# Editing a minibinder against a DUF6950 protein

The starting design is an 83-residue minibinder that lies across a helix and a neighbouring strand of its target, a DUF6950 domain-containing protein from Paracoccaceae. All structures and binding outcomes here come from computation, not measurement.

Target sequence, possibly one domain of the protein: MIRKTPGWQARLAACLSASARADFGFGQLDCALHGASALAAMTGVDLAAPYRGRYRTLRGGLRHLRRDGYADHIALAAAHLRRREPGEAPQPGDLAVVETEEGPALAVVQGASLYLRSPAGLGLLPVSRASIIFEVP

Starting design: SRLERLRRLLDRLNASDSLPVVVPADLLEAVIDVLLRAAPNVPMQFKPVGRDGDQELVRMRFASREARDEFKRAVEREIRRLQ

Predicted starting complex, target first:
């Protein structure tokens, strides 16, 4: 049911531009909300809507998710998006899980790169860094 | 216009041979669009680096000279496509 809508590429570009200029902050723009915002820009579905602005620490965000039955934001994504099979080629706009020192992050796939938001900024990393790819049809 | 923003971006890339490039934030959508459309394999990082008056500034840090040159060529291709 979650699907890209016409004009999604322009909306994704605008979303990534906003991520590139904004300050990092849990509950505002963090490694989980970056991916959720990209999904919303492409599809109109914001899986993070119940959580935005409702936490200021990593632990606070996890507490909200766990109250709703999700171990973390990756479990939330997995409940709504198909995990691609190993060997299946990533596609533009897919969401990739990348392990970081702050825990798993949701990055956006484009070409051979992942757009990852961390405290250091918005970075482009090799797609090989992905541990899981979620399809965004 | 998108063409005007791309020409401003190219001017910034040409103004210095330094590996990082600082751009005003109003160019970021054009930068990301080039990356998505024409340069999907250019490794780089964006980091906010302050303001010049009312303009927010963002540093584009390319992973290599090759990455910077490929991005510049992609900007040039996009300008030609839109002319």
């Amino acid at each position: 049911m979650i699907r890209k809508t016409p004009g999604w590429q322009a909306r994704l570009a605008a979303c990534l531009s906003a991520s590139a200029r904004a300050d990092f902050g849990f509950g505002q723009l963090d490694c989980a909300l970056h991916g959720a915002s990209a999904l919303a820009a492409m599809t109109g579905v914001d899986l993070a809507a119940p959580y935005r602005g409702r936490y200021r620490t990593l632990r606070g965000g996890l507490r909200h998710l766990r109250r709703d039955g999700y171990a973390d934001h990756i479990a939330l994504a997995a409940a709504h998006l198909r995990r691609r099979e190993p060997g299946e080629a990533p596609q533009p706009g897919d969401l990739a899980v990348v392990e970081t020192e702050e825990g798993p992050a949701l990055a956006v796939v484009q070409g051979a790169s992942l757009y990852l938001r961390s405290p250091a900024g918005l970075g482009l990393l090799p797609v090989s860094r992905a541990s899981i790819i979620f399809e965004v049809p | 216009s998108r063409l005007e923003r791309l020409r401003r971006l190219l001017d910034r890339l040409n103004a210095s041979d330094s590996l990082p490039v600082v751009v005003p934030a109003d160019l970021l959508e054009a930068v990301i669009d080039v990356l998505l459309r024409a340069a999907p394999n250019v490794p780089m990082q964006f980091k906010p680096v302050g303001r010049d008056g009312d303009q927010e500034l963002v540093r584009m840090r390319f992973a290599s000279r090759e990455a910077r040159d490929e991005f510049k060529r992609a900007v040039e291709r996009e300008i030609r496509r839109l002319q």

The binder's helix 2 sets Leu28, Glu29, Ile32 and Leu36 against the target helix spanning Ala13 to Arg21, while its Leu35 meets the target's Leu124. A binder loop, through Pro40 and Asn41, hydrogen-bonds to the target's Ser113 and Ala112. On the binder's strand 2, Met44 and Phe46 pair their backbones with the target's Leu124 and Leu122. The binder's Pro48, Glu56 and Val58 gather around the target's Arg21.

Each mutant carries one edit to the binder and is compared with the baseline, the best design so far.

## Strand 2 and helix 2

The first edit is M44K, and the mutant is predicted to bind about as tightly as the baseline. Lys44 keeps the backbone hydrogen bond to the target's Leu124 but loses methionine's side-chain contact with it. This suggests that the backbone matters more here than the side chain. Met44 stays.

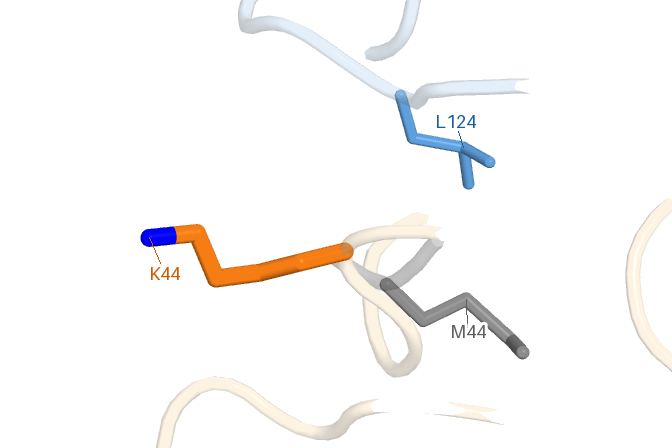
M44K beside the target's Leu124, with the old side chain in gray, the new one in orange and target residues in blue. Each close-up shows one of several predicted models, with close polar atoms joined by dashes; a bond that most other predictions lack is treated as absent in the text.

With L28F, the binder is expected to bind less avidly. Leu28, on helix 2, rests against the target's Arg21, whereas the mutant cannot be placed on the target with confidence. A rigid aromatic ring may fit this space poorly, but there are no reliable contacts to confirm it.

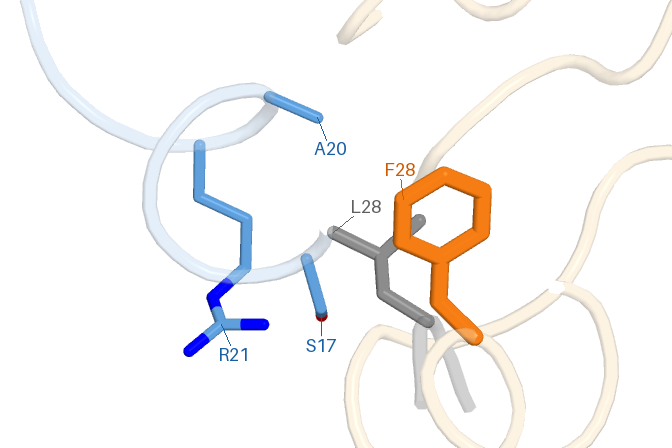
L28F with the target's Ser17, Ala20 and Arg21.

Here is what Q45L does: it leaves predicted affinity about the same. On strand 2, Gln45 touches the target's Gly123, while leucine reaches the target's loop at Ala120 and Gly121. The binder's Asn41 and Met44 each lose a contact, and the exchange brings no net benefit.

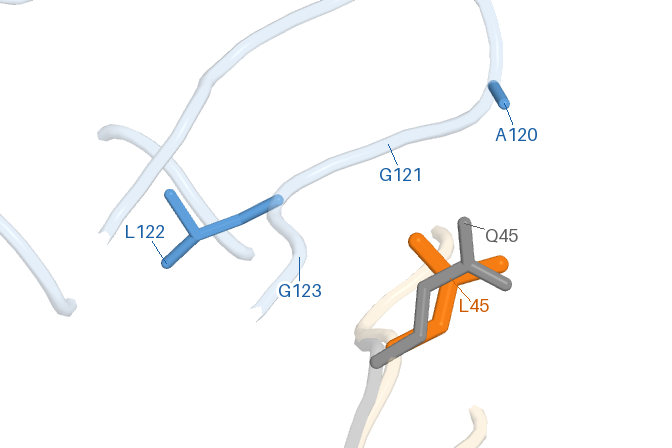
Q45L with the target's Ala120, Gly121, Leu122 and Gly123.

The edit under evaluation is L36F, and it gives a far tighter binder in the prediction. Leu36, on helix 2, contacts the target's Ala13, Gln110 and Tyr115. Phenylalanine keeps these neighbours and adds the target's Leu12 and Leu16, although the backbone hydrogen bond to Gln110 disappears, as does the bond from the binder's Asn41. The larger ring probably fills a hydrophobic hollow between the target's helix and strands more completely. This mutant becomes the baseline.

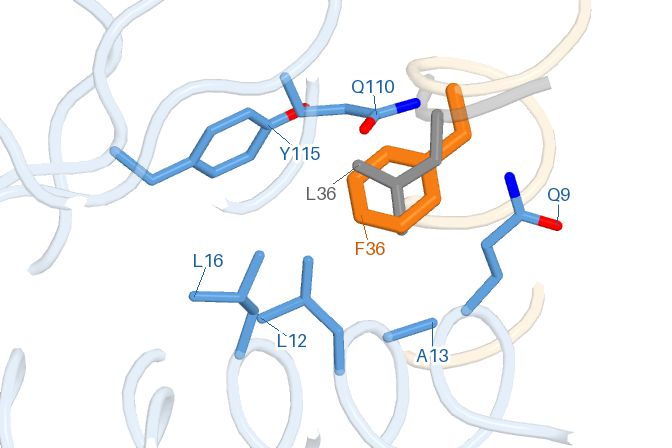
L36F among the target's Gln9, Leu12, Ala13, Leu16, Gln110 and Tyr115.

## The loop and the strands

With N41A, the modelled binder holds the target far more avidly. In the baseline, the loop residue Asn41 only grazes the target's Ala112. Alanine settles against both Ala112 and Pro126 of the target, though the binder's Pro40 loses its hydrogen bond to the target's Ser113. A methyl group seems to suit this nonpolar patch better than an amide left without a partner. N41A joins L36F in the baseline.

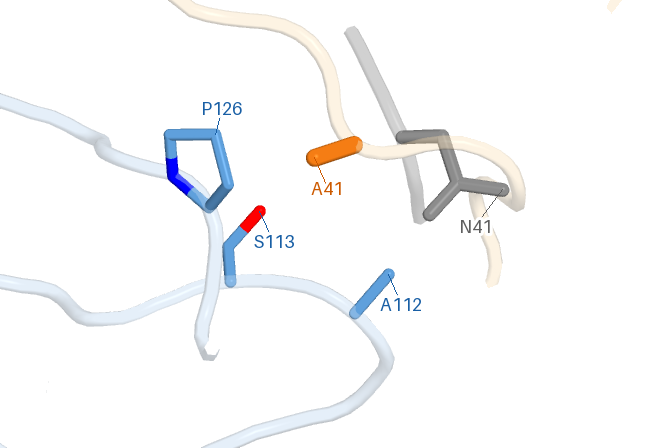
N41A with the target's Ala112, Ser113 and Pro126.

E56K reverses a charge on strand 3 and keeps computed affinity essentially unchanged. Glu56 forms a salt bridge with the target's Arg21, and lysine instead hydrogen-bonds to that arginine's backbone. Either the salt bridge contributes little or the new contacts compensate for it. Glu56 is retained.

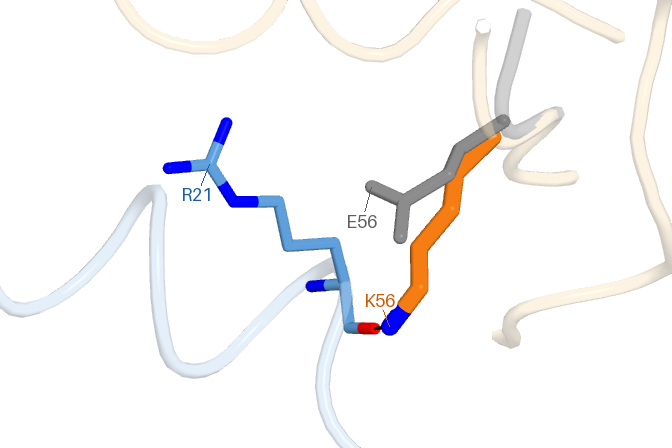
E56K beside the target's Arg21.

Next comes Q45M, whose predicted binding matches the baseline's. Gln45 now only skims the target, whereas methionine lies along the target's Ala120, Gly121, Leu122 and Gly123. Broader contact need not make a better design, perhaps because this stretch offers little room for burial. The edit is not kept.

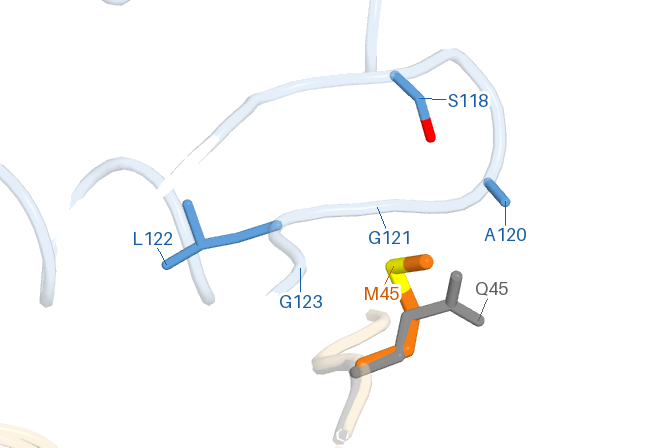
Q45M with the target's Ser118 and Ala120 through Gly123.

With P48R, the binder is predicted to bind much less avidly. Pro48, on strand 2, leans on the target's Arg21. Arginine keeps that contact, hydrogen-bonds to the Arg21 backbone and forms a salt bridge with the target's Asp23. Yet the binder's Ala41 loses the target's Ala112 and Pro126. Replacing the compact proline may shift the whole binder, at a cost the polar bonds do not repay.

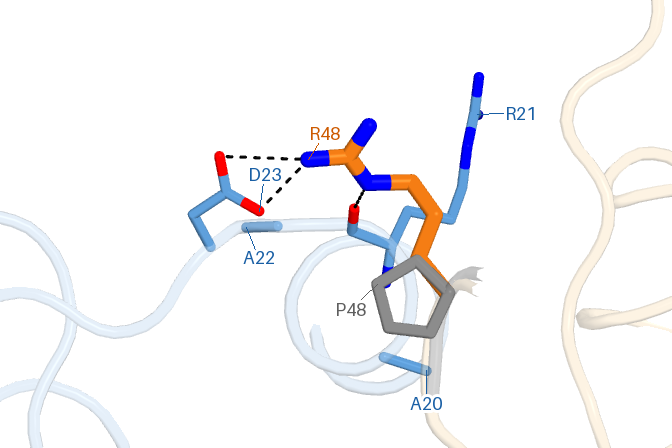
P48R with the target's Ala20, Arg21, Ala22 and Asp23.

## Around the target's Arg21 and Leu124

Here is the effect of L28D: it sharply lowers predicted affinity. Leu28 sits against the target's Ala20 and Arg21, and with aspartate no dependable binding arrangement emerges. A nearby arginine might seem to invite an acid, but much of its side chain is hydrocarbon. Shielding a short, charged group from water here is probably costly.

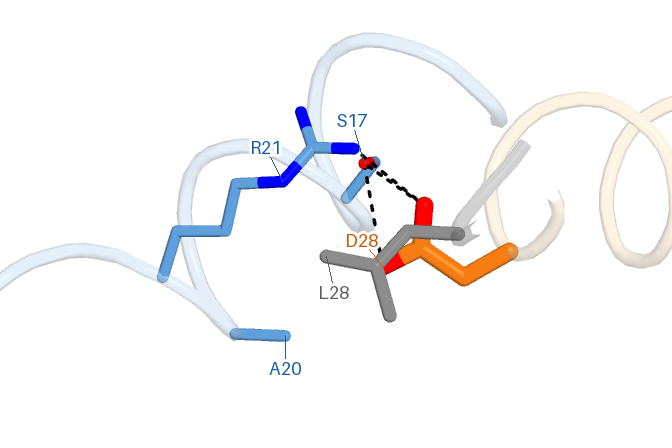
L28D with the target's Ser17, Ala20 and Arg21.

The edit is now M44P, and the result is a far looser binder by computation. Met44 contacts the target's Leu124 through both side chain and backbone, while the proline mutant's position is uncertain. Proline has no backbone NH and fits poorly in strands. Since lysine is tolerated here, broken strand pairing is the likely cause.

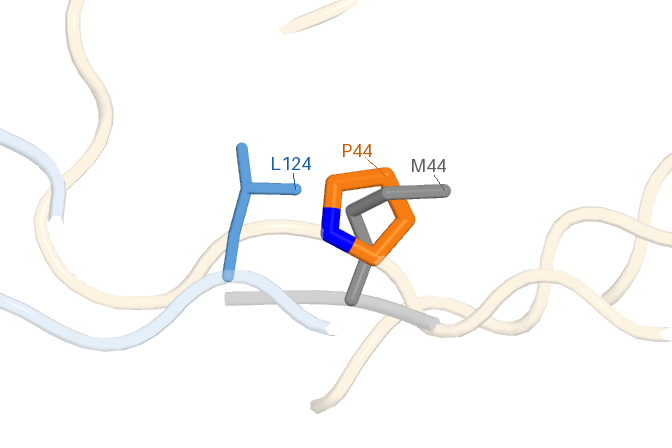
M44P beside the target's Leu124, with the mutant laid onto the earlier design's pose.

With L28I, the binder is expected to bind more avidly. Leucine touches the target's Ala20 and Arg21, whereas isoleucine touches its Ser17 and Arg21, and the binder's Pro48 gains the target's Ala22. The isomers differ only in branching, so shape is the likely explanation. Together with phenylalanine and aspartate, this points to a site suited to a medium-sized aliphatic group. L28I is carried into the baseline.

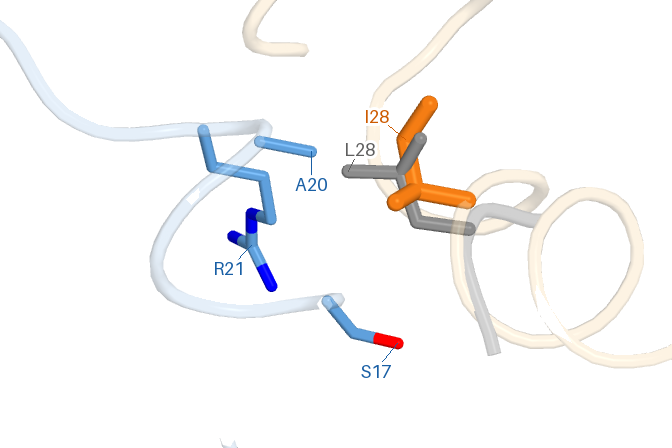
L28I with the target's Ser17, Ala20 and Arg21.

V58Q, on strand 3, greatly reduces modelled affinity. Val58 presses against the target's Arg21, and glutamine trades this for a hydrogen bond to the backbone of the target's Ala20. The binder's Pro48 also loses the target's Arg21 and Ala22, and its Ala41 loses the target's Pro126. The longer, polar side chain appears to disturb the close fit around the arginine.

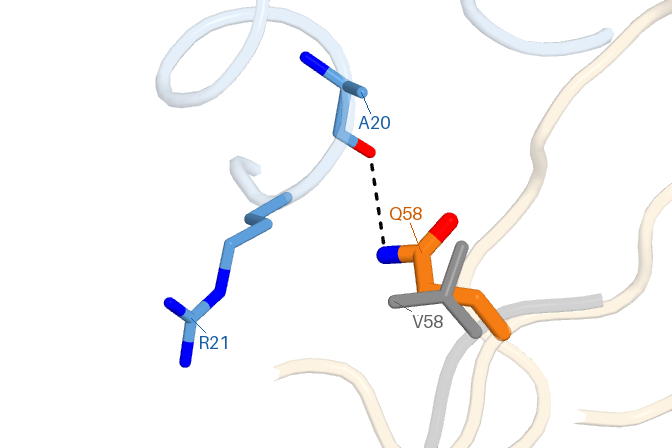
V58Q with the target's Ala20 and Arg21.

L35W is evaluated next, and the mutant is predicted to be a much looser binder than the baseline. Leu35, on helix 2, nestles against the target's Leu124. Tryptophan gives this up and merely brushes the target's Tyr115, while the binder's Pro43 parts from the target's Pro126. The indole is probably too bulky, even though extra size helps at the adjacent position 36.

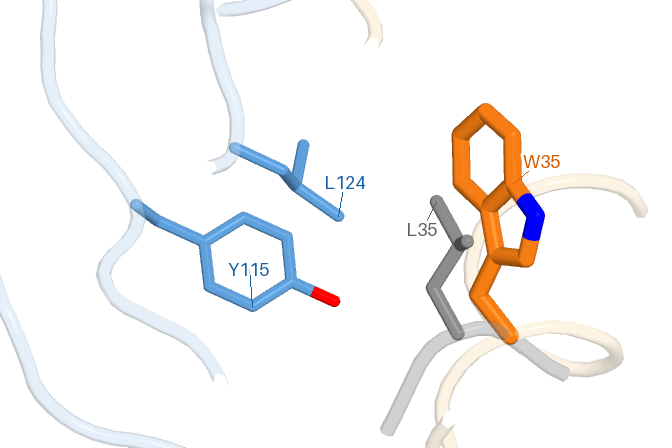
L35W with the target's Tyr115 and Leu124.

## The rim of the interface

With A41K, the binder is expected to bind less avidly. Alanine touches the target's Ala112 and Pro126, but lysine keeps only Ala112, and the binder's Pro43 also loses Pro126. A long, charged side chain may prevent the loop from lying close to the target.

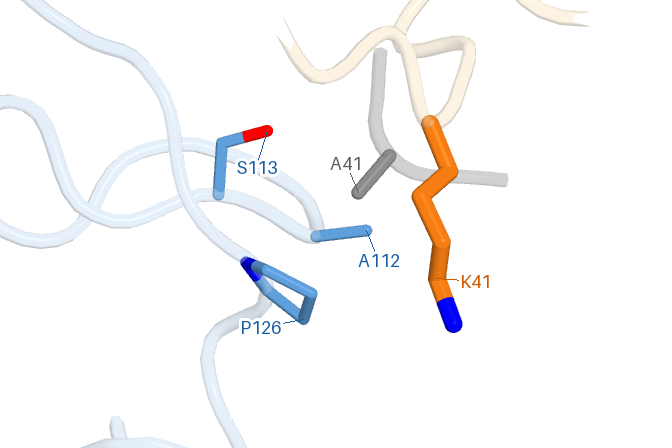
A41K with the target's Ala112, Ser113 and Pro126.

Here is what E29H does on helix 2: it leaves computed affinity much as it was. Glu29 makes only glancing contact with the target's Ser17, and histidine rests on the target's Ala13 instead. The position seems peripheral, and Glu29 stays.

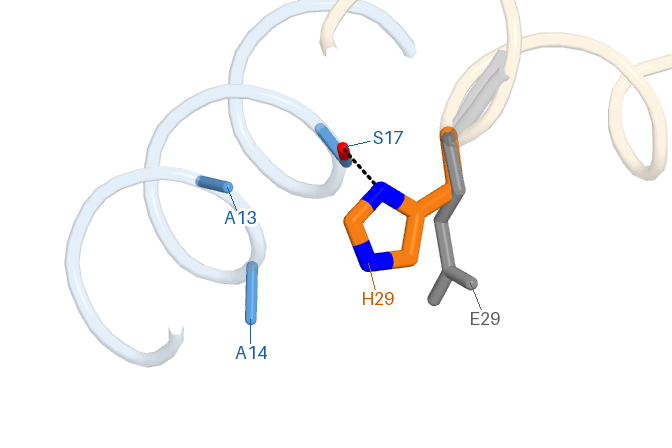
E29H with the target's Ala13, Ala14 and Ser17.

The edit is P48E, and the predicted binding is far looser than the baseline's. Proline's contacts with the target's Arg21 and Ala22 give way to a negative charge near the target's Asp23. The binder's Ala41 and Pro43 lose their contacts too. Repulsion may contribute, but arginine also fares badly here, so losing proline's compact shape is the likelier common cause.

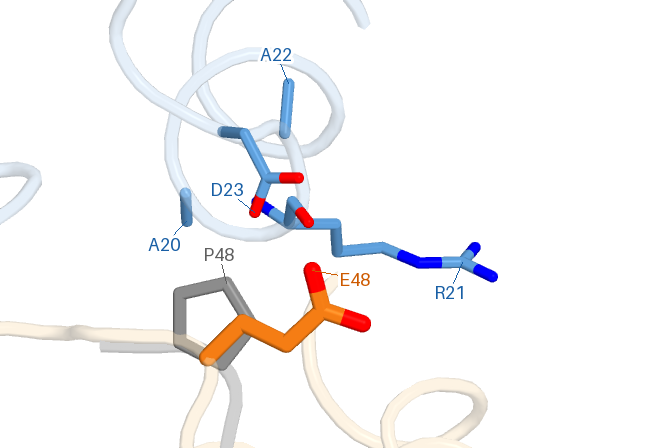
P48E with the target's Ala20, Arg21, Ala22 and Asp23.

With Q45I, the binder is modelled to bind about as before. Gln45 touches the target's Ala120 in this baseline, and isoleucine adds the target's Gly121. As with leucine, extra hydrocarbon seems to gain little against this loop, and the edit is set aside.

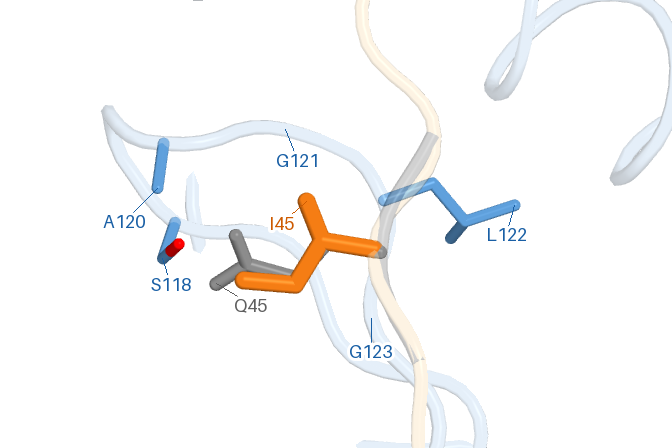
Q45I with the target's Ser118 and Ala120 through Gly123.

A41Q lowers predicted affinity. Like lysine, glutamine keeps alanine's contact with the target's Ala112 but not with its Pro126, which the binder's Pro43 also loses. Asparagine, lysine and glutamine all trail alanine, suggesting that the loop needs something small and nonpolar here.

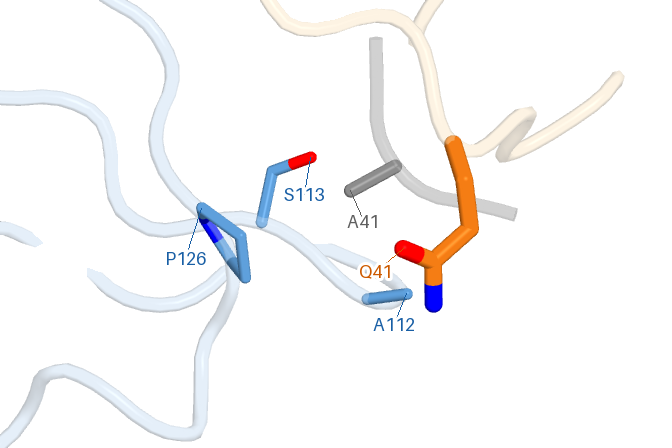
A41Q with the target's Ala112, Ser113 and Pro126.

Q45M is evaluated again, now alongside Ile28, and the mutant is predicted to bind as tightly as the baseline. Methionine extends glutamine's contact with the target's Ala120 along to Gly123, and the binder's Phe46 gains the target's Leu124. These added contacts again bring no advantage, so Gln45 remains.

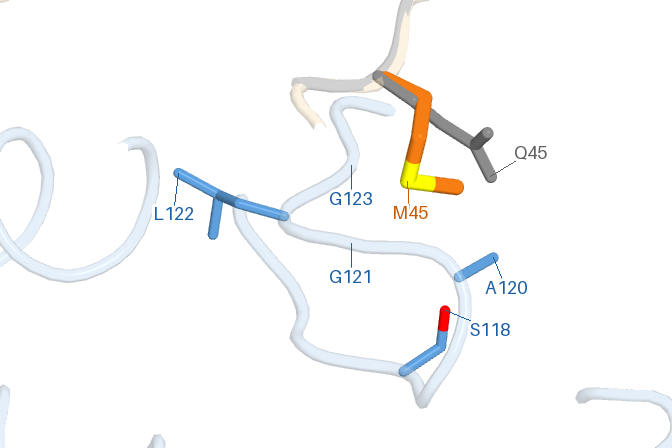
Q45M with the target's Ser118 and Ala120 through Gly123.

## The whole interface

The best design combines L28I, L36F and N41A. It is predicted to bind far more tightly than the starting design, and its interface is modelled with confidence.

Final design: SRLERLRRLLDRLNASDSLPVVVPADLIEAVIDVLFRAAPAVPMQFKPVGRDGDQELVRMRFASREARDEFKRAVEREIRRLQ

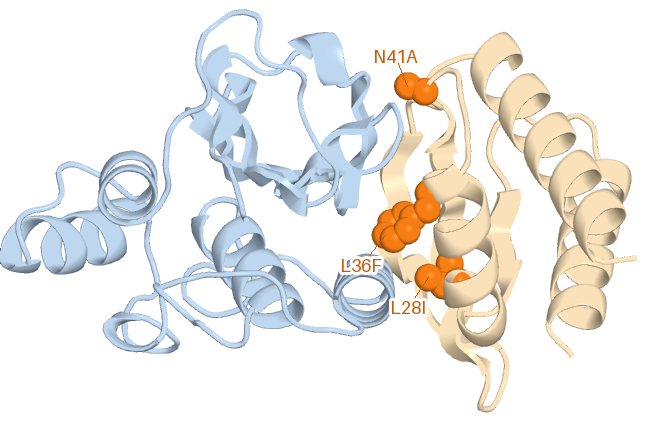
The final complex, with the target in pale blue, the binder in pale orange and the side chains that differ from the start as orange spheres.

Against this target, the predictions favor nonpolar side chains sized to each site. On the binder's helix 2, position 36 suits phenylalanine, which reaches the target's Leu12, Leu16 and Tyr115. Position 35 prefers leucine to tryptophan beside the target's Leu124. In the binder's loop, position 41 does best with a small alanine against the target's Ala112 and Pro126.

Around the target's Arg21, they favor compact hydrocarbon from the binder: Ile28, Pro48 and Val58. Along strand 2, they favor preserving the backbone pairing of the binder's residues 44 and 46 with the target's Leu124 and Leu122. The binder's positions 29, 45 and 56 tolerate the replacements tried, without gain.

The predictions argue against proline at binder position 44, bulky rings at 28 or 35, and charged or polar groups at 28, 41, 48 or 58, even where these offer a new hydrogen bond or salt bridge.